Substitutions in a minibinder against a ribosomal-protein-alanine N-acetyltransferase

The target is a bacterial ribosomal-protein-alanine N-acetyltransferase.

Target sequence: MNKTGTRTLETSRLILRRFTIEDADDMYNNWASDPEVTEFLTWSPHPNVDFTRQLLKDWISKYEDGAYFNWVIELKENGQAIGNISVVELNEKLEAAEIGYCMSKNYWGQGIMPEALKAVMDYLFDVVNLNRVAACHDANNPKSGRVMDKAGMKLEGTLRATGKNNKGILYDKVWHSMIKSDRC

Starting minibinder sequence: MESDEEIERRFREMLEEYADMMAGYHRPPSPGTYEAVYEYILSQAEDMSPRERAILRRVAEEMIEELER

Here is the predicted structure of the unmutated complex.
């Protein structure tokens, strides 16, 4: 695989780019502090914007690593940062990635996350040259599975009690994936 | 009054919780993540005593050293 790092991607509605420290206000206000957004995630809502700013300093410091893939989702229409999508785990031996994402609830149900996920998968397959891209979700959160289906991923199955949420409760992970041969 | 040991347990738990939050999707937290959490906690702790600040620094340094081995 080619360790090309987080490169700016563009879709019809979106700019997927590296975070900057100026994104802290949008990130905090639009999604990272919202308990409805974090309900099915492994992390809790941010307590204040200063937390978000320190988190972004840490994330931004990692962009020099060609194996670090972390995009803010900017909506072209209004220039706001509305969510993020990243590689949460990279398996270099298999040349495979697991993707995670979240977004402001105000933009759910508009096909935005499938649009972002498809662009990221195209980059990971065509430029980074991976063999497999996968994502999973809490079985109690079927909306996330619909995002993966709309992006063209195939349902693989459910692994019982393999996730733990931000309240310490075990949940079943539902896996979707795409492999290189699916793209032809 | 809290003993040094009680303060240390509380701070270790707090550093772990915030480091997990700050790492987001990329687990486990890195040494850089613990440095950012340490600085965040100091920035929010206007009334932290010198004794507490010294314990926090020591705990954070210990956790970073554990990761760098």
């Amino acid at each position: 695989m080619n360790k090309t790092g987080t490169r700016t991607l563009e879709t019809s509605r979106l700019i997927l780019r590296r975070f900057t420290i100026e994104d802290a206000d949008d990130m905090y206000n639009n999604w990272a502090s919202d308990p409805e957004v974090t309900e099915f995630l492994t992390w809790s809502p941010h307590p204040n914007v200063d937390f978000t700013r320190q988190l972004l300093k840490d994330w931004i410091s990692k962009y020099e690593d060609g194996a670090y893939f972390n995009w803010v989702i900017e909506l072209k229409e209004n220039g706001q940062a509305i969510g993020n999508i990243s590689v949460v785990e990279l398996n270099e031996k298999l040349e495979a990635a697991e993707i995670g994402y979240c977004m402001s609830k105000n933009y759910w149900g508009q096909g935005i996350m499938p649009e972002a996920l498809k662009a990221v998968m195209d980059y990971l397959f065509d430029v980074v040259n991976l063999n497999r891209v996968a994502a999973c979700h809490d079985a109690n959160n079927p909306k996330s599975g619909r995002v993966m289906d709309k992006a063209g991923m195939k349902l693989e199955g459910t692994l019982r009690a393999t996730g733990k949420n931000n309240k310490g409760i075990l949940y079943d992970k539902v896996w979707h994936s795409m492999i290189k041969s699916d793209r032809c | 009054m809290e003993s040094d040991e009680e303060i240390e347990r509380r701070f270790r738990e707090m550093l772990e919780e915030y480091a997990d939050m700050m790492a987001g999707y990329h687990r486990p937290p890195s040494p850089g993540t613990y440095e950012a959490v340490y600085e965040y906690i100091l920035s929010q702790a206007e009334d932290m005593s010198p004794r507490e600040r010294a314990i926090l620094r020591r705990v954070a340094e210990e956790m970073i050293e554990e990761l760098e081995r």

Nothing here is measured, and all structures and effects on binding are computed predictions.

Design 1 introduces M21N and G32T into the binder. M21, in helix 1, lies against target S44 and F51, while G32, in helix 2, only grazes target D58. The design ranks better than the start and becomes the current lead. N21 keeps both neighbours and hydrogen-bonds to the backbone of target S44, T32 bonds to target D58, and binder R27 gains a bond to the target T42 backbone. These polar links plausibly outweigh a lost bond between the binder M22 backbone and target W59, though neither substitution is tested alone.

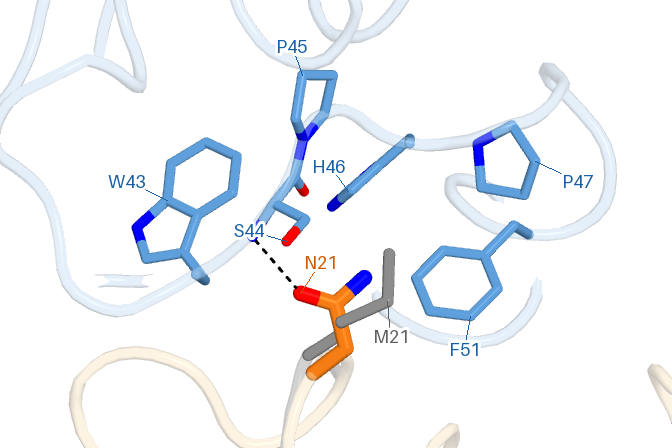
M21N near target W43, S44 and F51, with the old side chain gray, the new one orange and target residues blue. Dashes in these pictures mark polar contacts in a single prediction; some don't hold up in repeat predictions, and the text doesn't count them.

Design 2 combines Y25K and A36G. Y25, in the loop after helix 1, rests on target W43 and V88 and bonds to the target Y101 backbone; A36, in helix 2, contacts target Q54. This variant ranks far worse, with no reliable bound arrangement predicted. Lysine may suit that partly hydrophobic site poorly, and glycine both removes a contacting methyl group and tends to weaken helices.

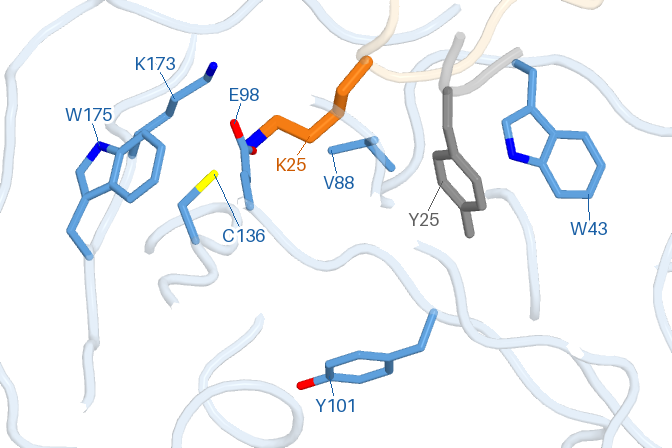
Y25K, placed on the lead's pose, near target W43, V88 and Y101.

Design 3 changes the same loop with Y25H and H26G. Y25 has the contacts just described, and H26 leans on target V88. The pair ranks worse than the current lead. H25 bonds to target W43 and N84, and the G26 backbone to target T42, but the bonds from position 25 to target Y101 and from binder R27 to target T42 disappear. A rearranged, more flexible loop may cost more than the new bonds return.

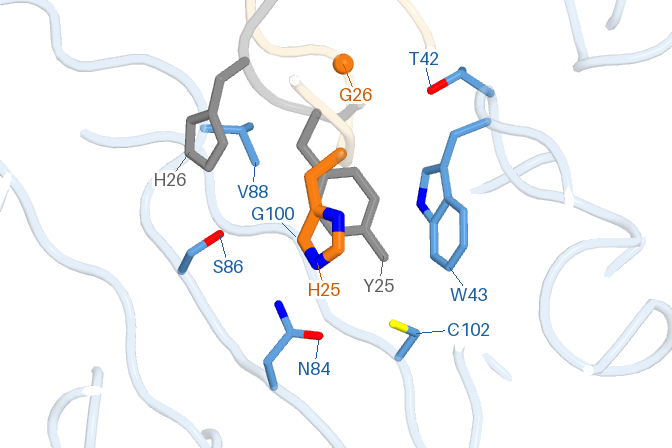
Y25H and H26G near target T42, W43, N84 and V88.

Design 4 carries E13A, Y18F and Y40F. In helix 1, E13 has no lasting target contact and Y18 meets target F51. In helix 2, Y40 covers target N48, D50, F51 and Q54 and hydrogen-bonds to N48. The result ranks better, and all three substitutions are kept. A13 stays out of contact, and both phenylalanines preserve the packing, although the position 40 bond and one from binder T33 to target D58 are lost. The rings appear to matter more than their hydroxyls, but the source of the gain is not isolated.

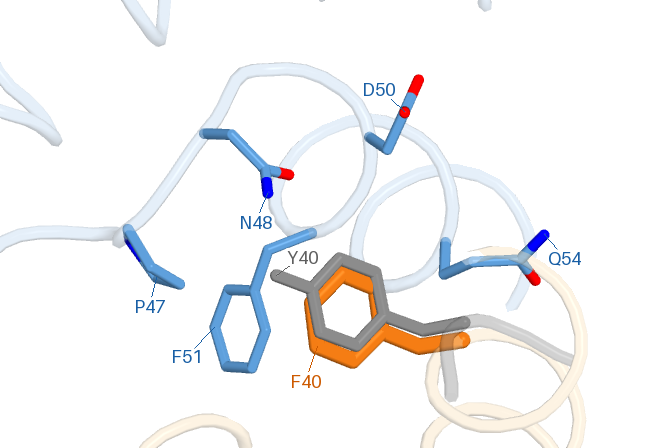
Y40F near target N48, D50, F51 and Q54.

Design 5 tests N21P and H26Q. N21 bonds to the target S44 backbone and touches target F51, and H26 sits against target V88. The ranking is worse. P21 retains only the F51 contact, Q26 merely brushes its surroundings, and binder R27 loses its bond to target T42. Proline cannot donate a hydrogen bond and may distort helix 1, while glutamine probably covers the valine less well than a ring.

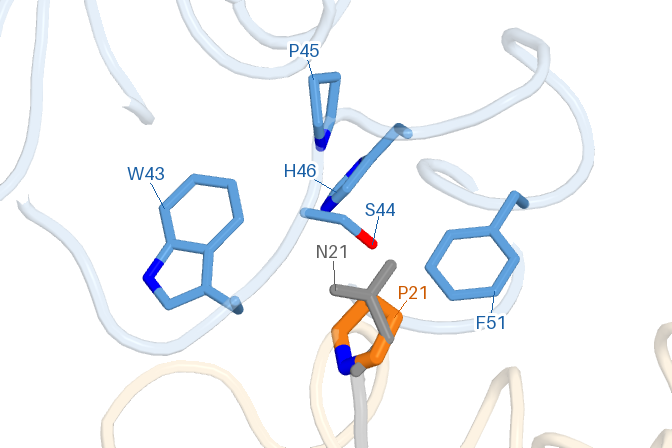
N21P near target W43, S44 and F51.

Design 6 pairs E16R with H26R. E16, in helix 1, makes no consistent target contact, whereas H26 contacts target V88. It ranks far worse and yields no dependable complex. A long, charged arginine may fit badly beside the valine, although the charge reversal at position 16 could also contribute.

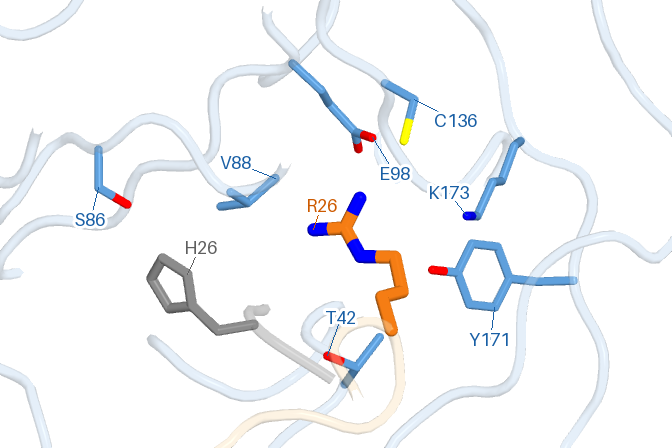
H26R, placed on the lead's pose, near target T42, S86 and V88.

Design 7 makes M22W and Y25H. M22, in helix 1, nestles among target F51, Q54 and L55. Y25 now touches target L41, V88 and G100 and still bonds to the target Y101 backbone. The combination ranks far worse, and its placement is uncertain. Because design 3 stays docked with H25, suspicion falls on the rigid tryptophan, which may be too bulky for the space methionine fills.

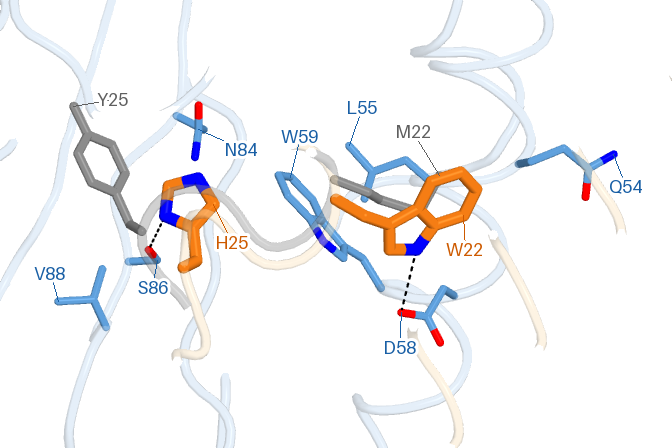
Y25H and M22W near target Q54, L55, W59 and V88.

Design 8 brings Y25D and S30D into the loop. Y25 contacts target L41, V88, G100 and Y101, while S30 scarcely reaches target K62. This design ranks better and takes over as the current lead. D25 hydrogen-bonds to target T42 and stays against target V88. D30 forms a salt bridge with target K62, albeit near the like charge of target D58. Specific polar pairings seem to compensate for the lost tyrosine, with the share of each aspartate unknown.

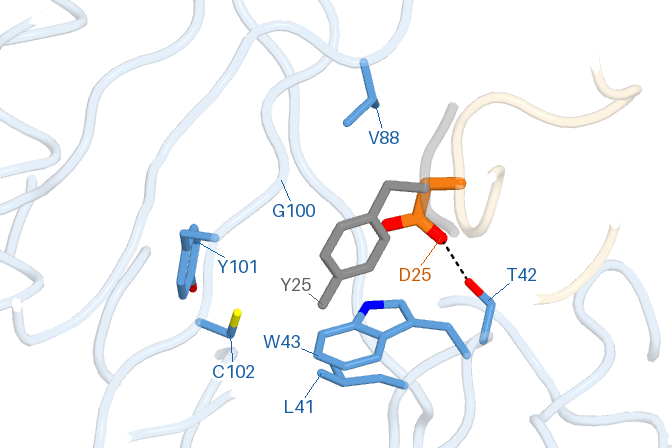
Y25D near target L41, T42, V88 and Y101.

Design 9 contains L15V and H26R. L15, in helix 1, has no regular target partner, and H26 still rests on target V88. The variant ranks far worse. R26 makes only glancing contacts around target W59, Y68 and V88, while binder R27 loses its bond to the target T42 backbone and binder A36 leaves target Q54. Together with design 6, this suggests arginine is unsuitable here, though V15, which remains out of contact, could also weaken its helix.

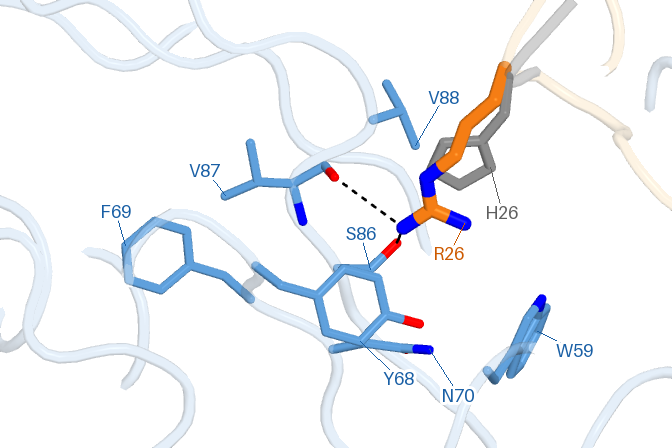
H26R near target W59, Y68, S86 and V88.

Design 10 alters helix 2 through E39I and F40I. E39 lightly touches target Q54, and F40 spreads over target N48, D50, F51 and Q54. It ranks far worse, without a credible docked structure. Isoleucine is hydrophobic but probably cannot replace the broad, flat ring, and adjacent beta-branched residues may strain the helix.

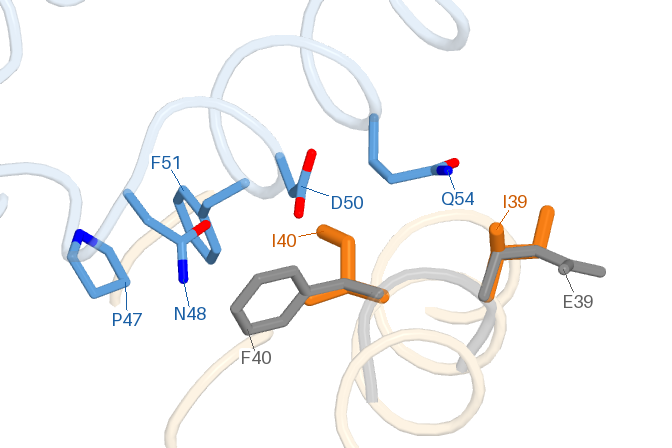
F40I and E39I, placed on the lead's pose, near target N48, F51 and Q54.

Design 11 introduces F18I, M22R and F40K. All three original residues contact target F51, with M22 also reaching target Q54 and L55, and F40 target N48, D50 and Q54. The outcome is a far worse ranking and no settled binding mode. Removing two rings and adding two charges likely dismantles the hydrophobic cluster around target F51.

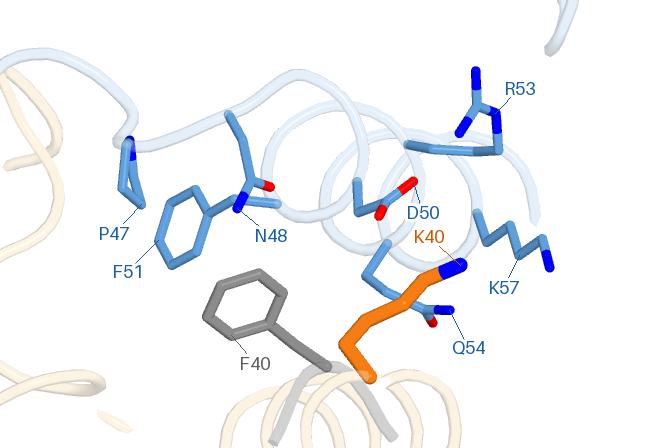
F40K, placed on the lead's pose, near target D50, F51 and Q54.

Design 12 has E39K and S43N, both in helix 2. E39 skims target Q54, and S43 skims target D50. The pair ranks far worse, and the model cannot place it reliably. Such faint original contacts do not explain so large a loss.

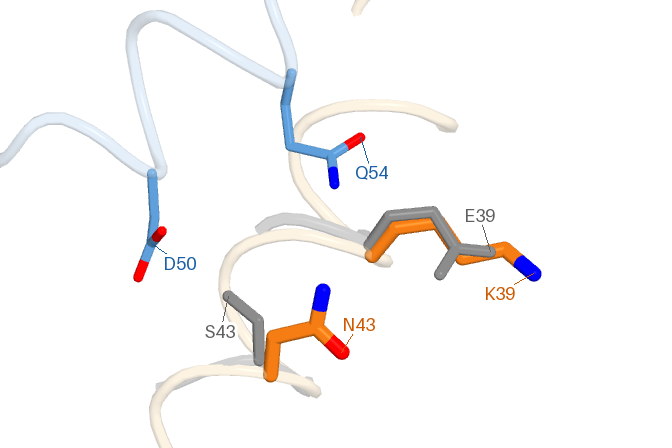
E39K and S43N, placed on the lead's pose, near target D50 and Q54.

Design 13 applies R57K and L67A in helix 3, where neither residue has a persistent target contact. It ranks better and becomes the current lead. The new side chains also stay off the target, but binder N21 now meets target W43 and binder T33 regains its bond to target D58. Any benefit is presumably indirect, perhaps through a shift in helix packing.

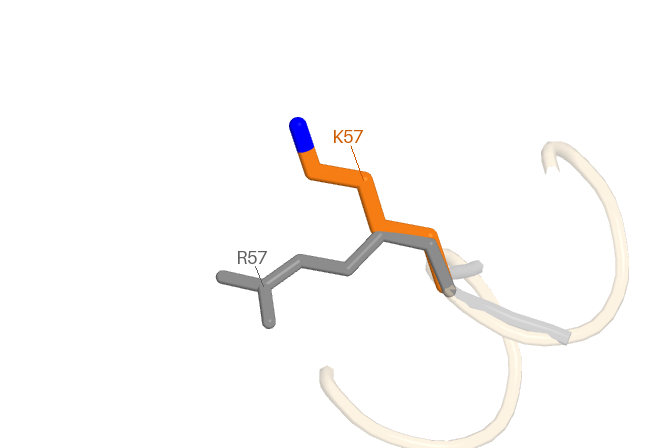
R57K, with no target residue near enough to be drawn.

Design 14 combines D25S, F40M and S43Y. D25 bonds to target T42 and touches target V88, F40 covers the target surface around F51, and S43 is marginally in contact with target D50. This set ranks far worse and gives no trustworthy pose. Loss of the position 40 ring is a plausible cause, as in designs 10 and 11, but the shorter serine or bulky tyrosine may share responsibility.

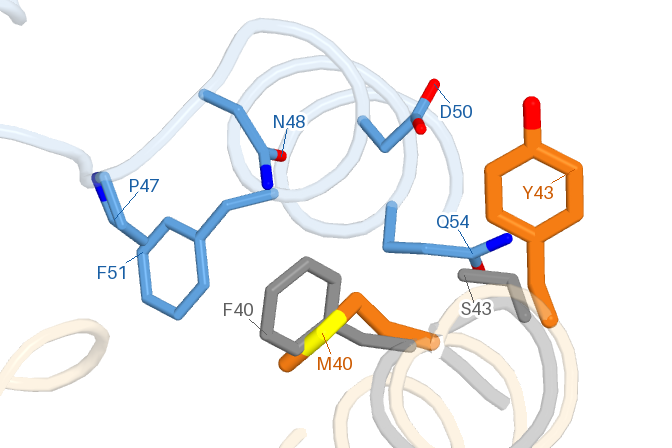
F40M and S43Y, placed on the lead's pose, near target N48, D50 and F51.

Design 15 makes T32R and F40Y. T32 hydrogen-bonds to target D58, and F40 lies across target N48, D50, F51 and Q54. The ranking is far worse. Y40 keeps the packing and bonds to target N48, but R32 lies against target K62 instead of pairing with D58, and binder R27 loses its bonds to target T42. Since earlier leads accommodate Y40, the likelier problem is an arginine that gives up the threonine's bond and sits beside another positive charge.

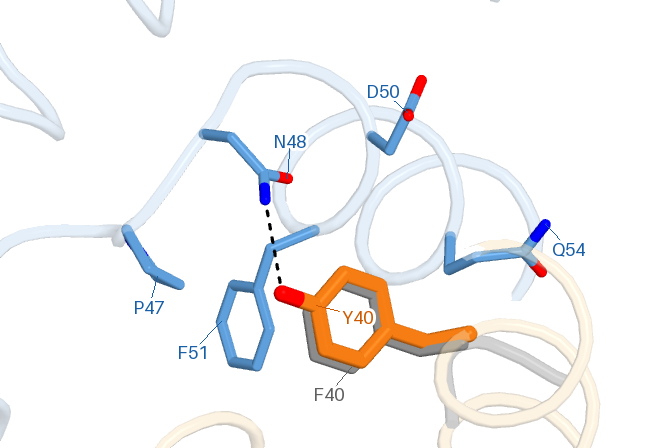
F40Y near target N48, D50, F51 and Q54.

Design 16 carries D25F, T32Q and F40Y. D25 bonds to target T42, T32 bonds to target D58, and F40 has the same packing as before. It ranks far worse than the current lead. F25 packs widely, including on target L41, W43, V88 and Y101, and Y40 bonds to target N48. However, Q32 hardly meets target D58, and the side-chain bonds from positions 25 and 27 to target T42 are gone. Extra hydrophobic contact apparently does not make up for these polar anchors.

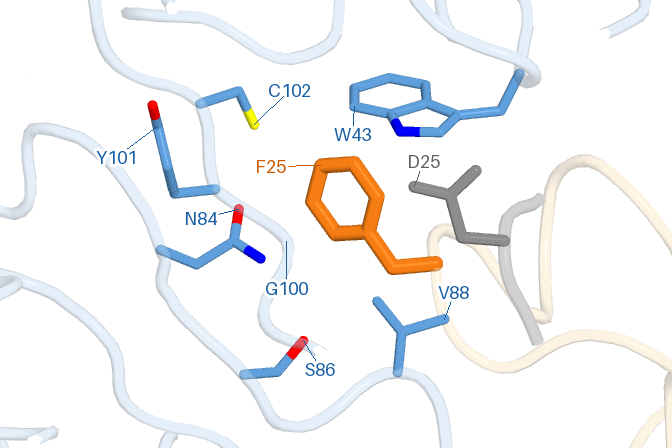
D25F near target W43, V88, Y101 and C102.

Design 17 changes the loop with R27K and D30Y. R27 lies along target T42, bonding to its backbone and side chain, and D30 forms the salt bridge with target K62. The design ranks far worse. K27 keeps only a faint contact with target T42, and Y30 rests on target K62 without charge pairing. Lysine probably cannot reproduce the bonding of arginine's guanidinium group, though the lost salt bridge may matter as much.

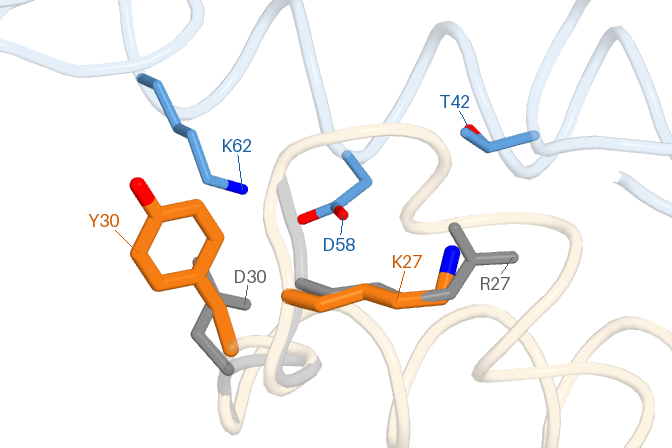
D30Y and R27K near target T42, D58 and K62.

The best design overall is design 13, which carries E13A, Y18F, M21N, Y25D, S30D, G32T, Y40F, R57K and L67A. It ranks far better than the start, and its interface is predicted with confidence.

Final sequence: MESDEEIERRFRAMLEEFADNMAGDHRPPDPTTYEAVYEFILSQAEDMSPRERAILKRVAEEMIEEAER

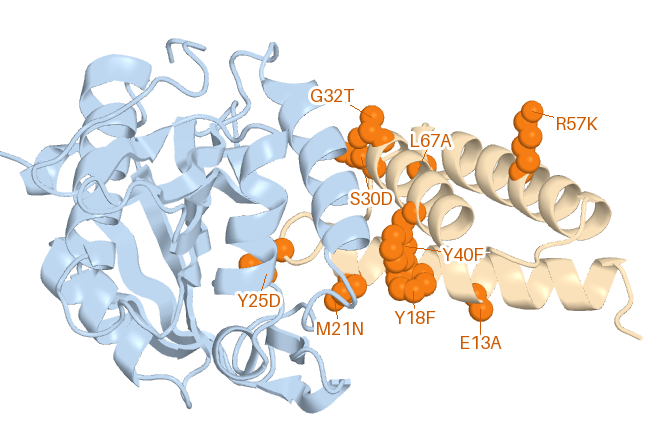
The final complex, with the target pale blue, the binder pale orange and side chains that differ from the start as orange spheres.

The predictions favor a hydrophobic cluster around target F51, with phenylalanines at binder positions 18 and 40 and a flexible methionine at 22, and with binder A36 against target Q54. Around it they favor well-placed polar groups: binder N21 to the target S44 backbone, D25 and R27 to target T42, D30 to target K62, T32 and T33 to target D58, and Q44 to target N48 and D50. Histidine at binder position 26, against target V88, is preferred to every replacement tried.

Most individual preferences are inferred from combined substitutions. With that caveat, the predictions argue against a non-aromatic residue at binder position 40, a bulky or charged one at 22, proline at 21, arginine at 26, long side chains at 32, and trading the loop's bonds to target T42 and K62 for more packing.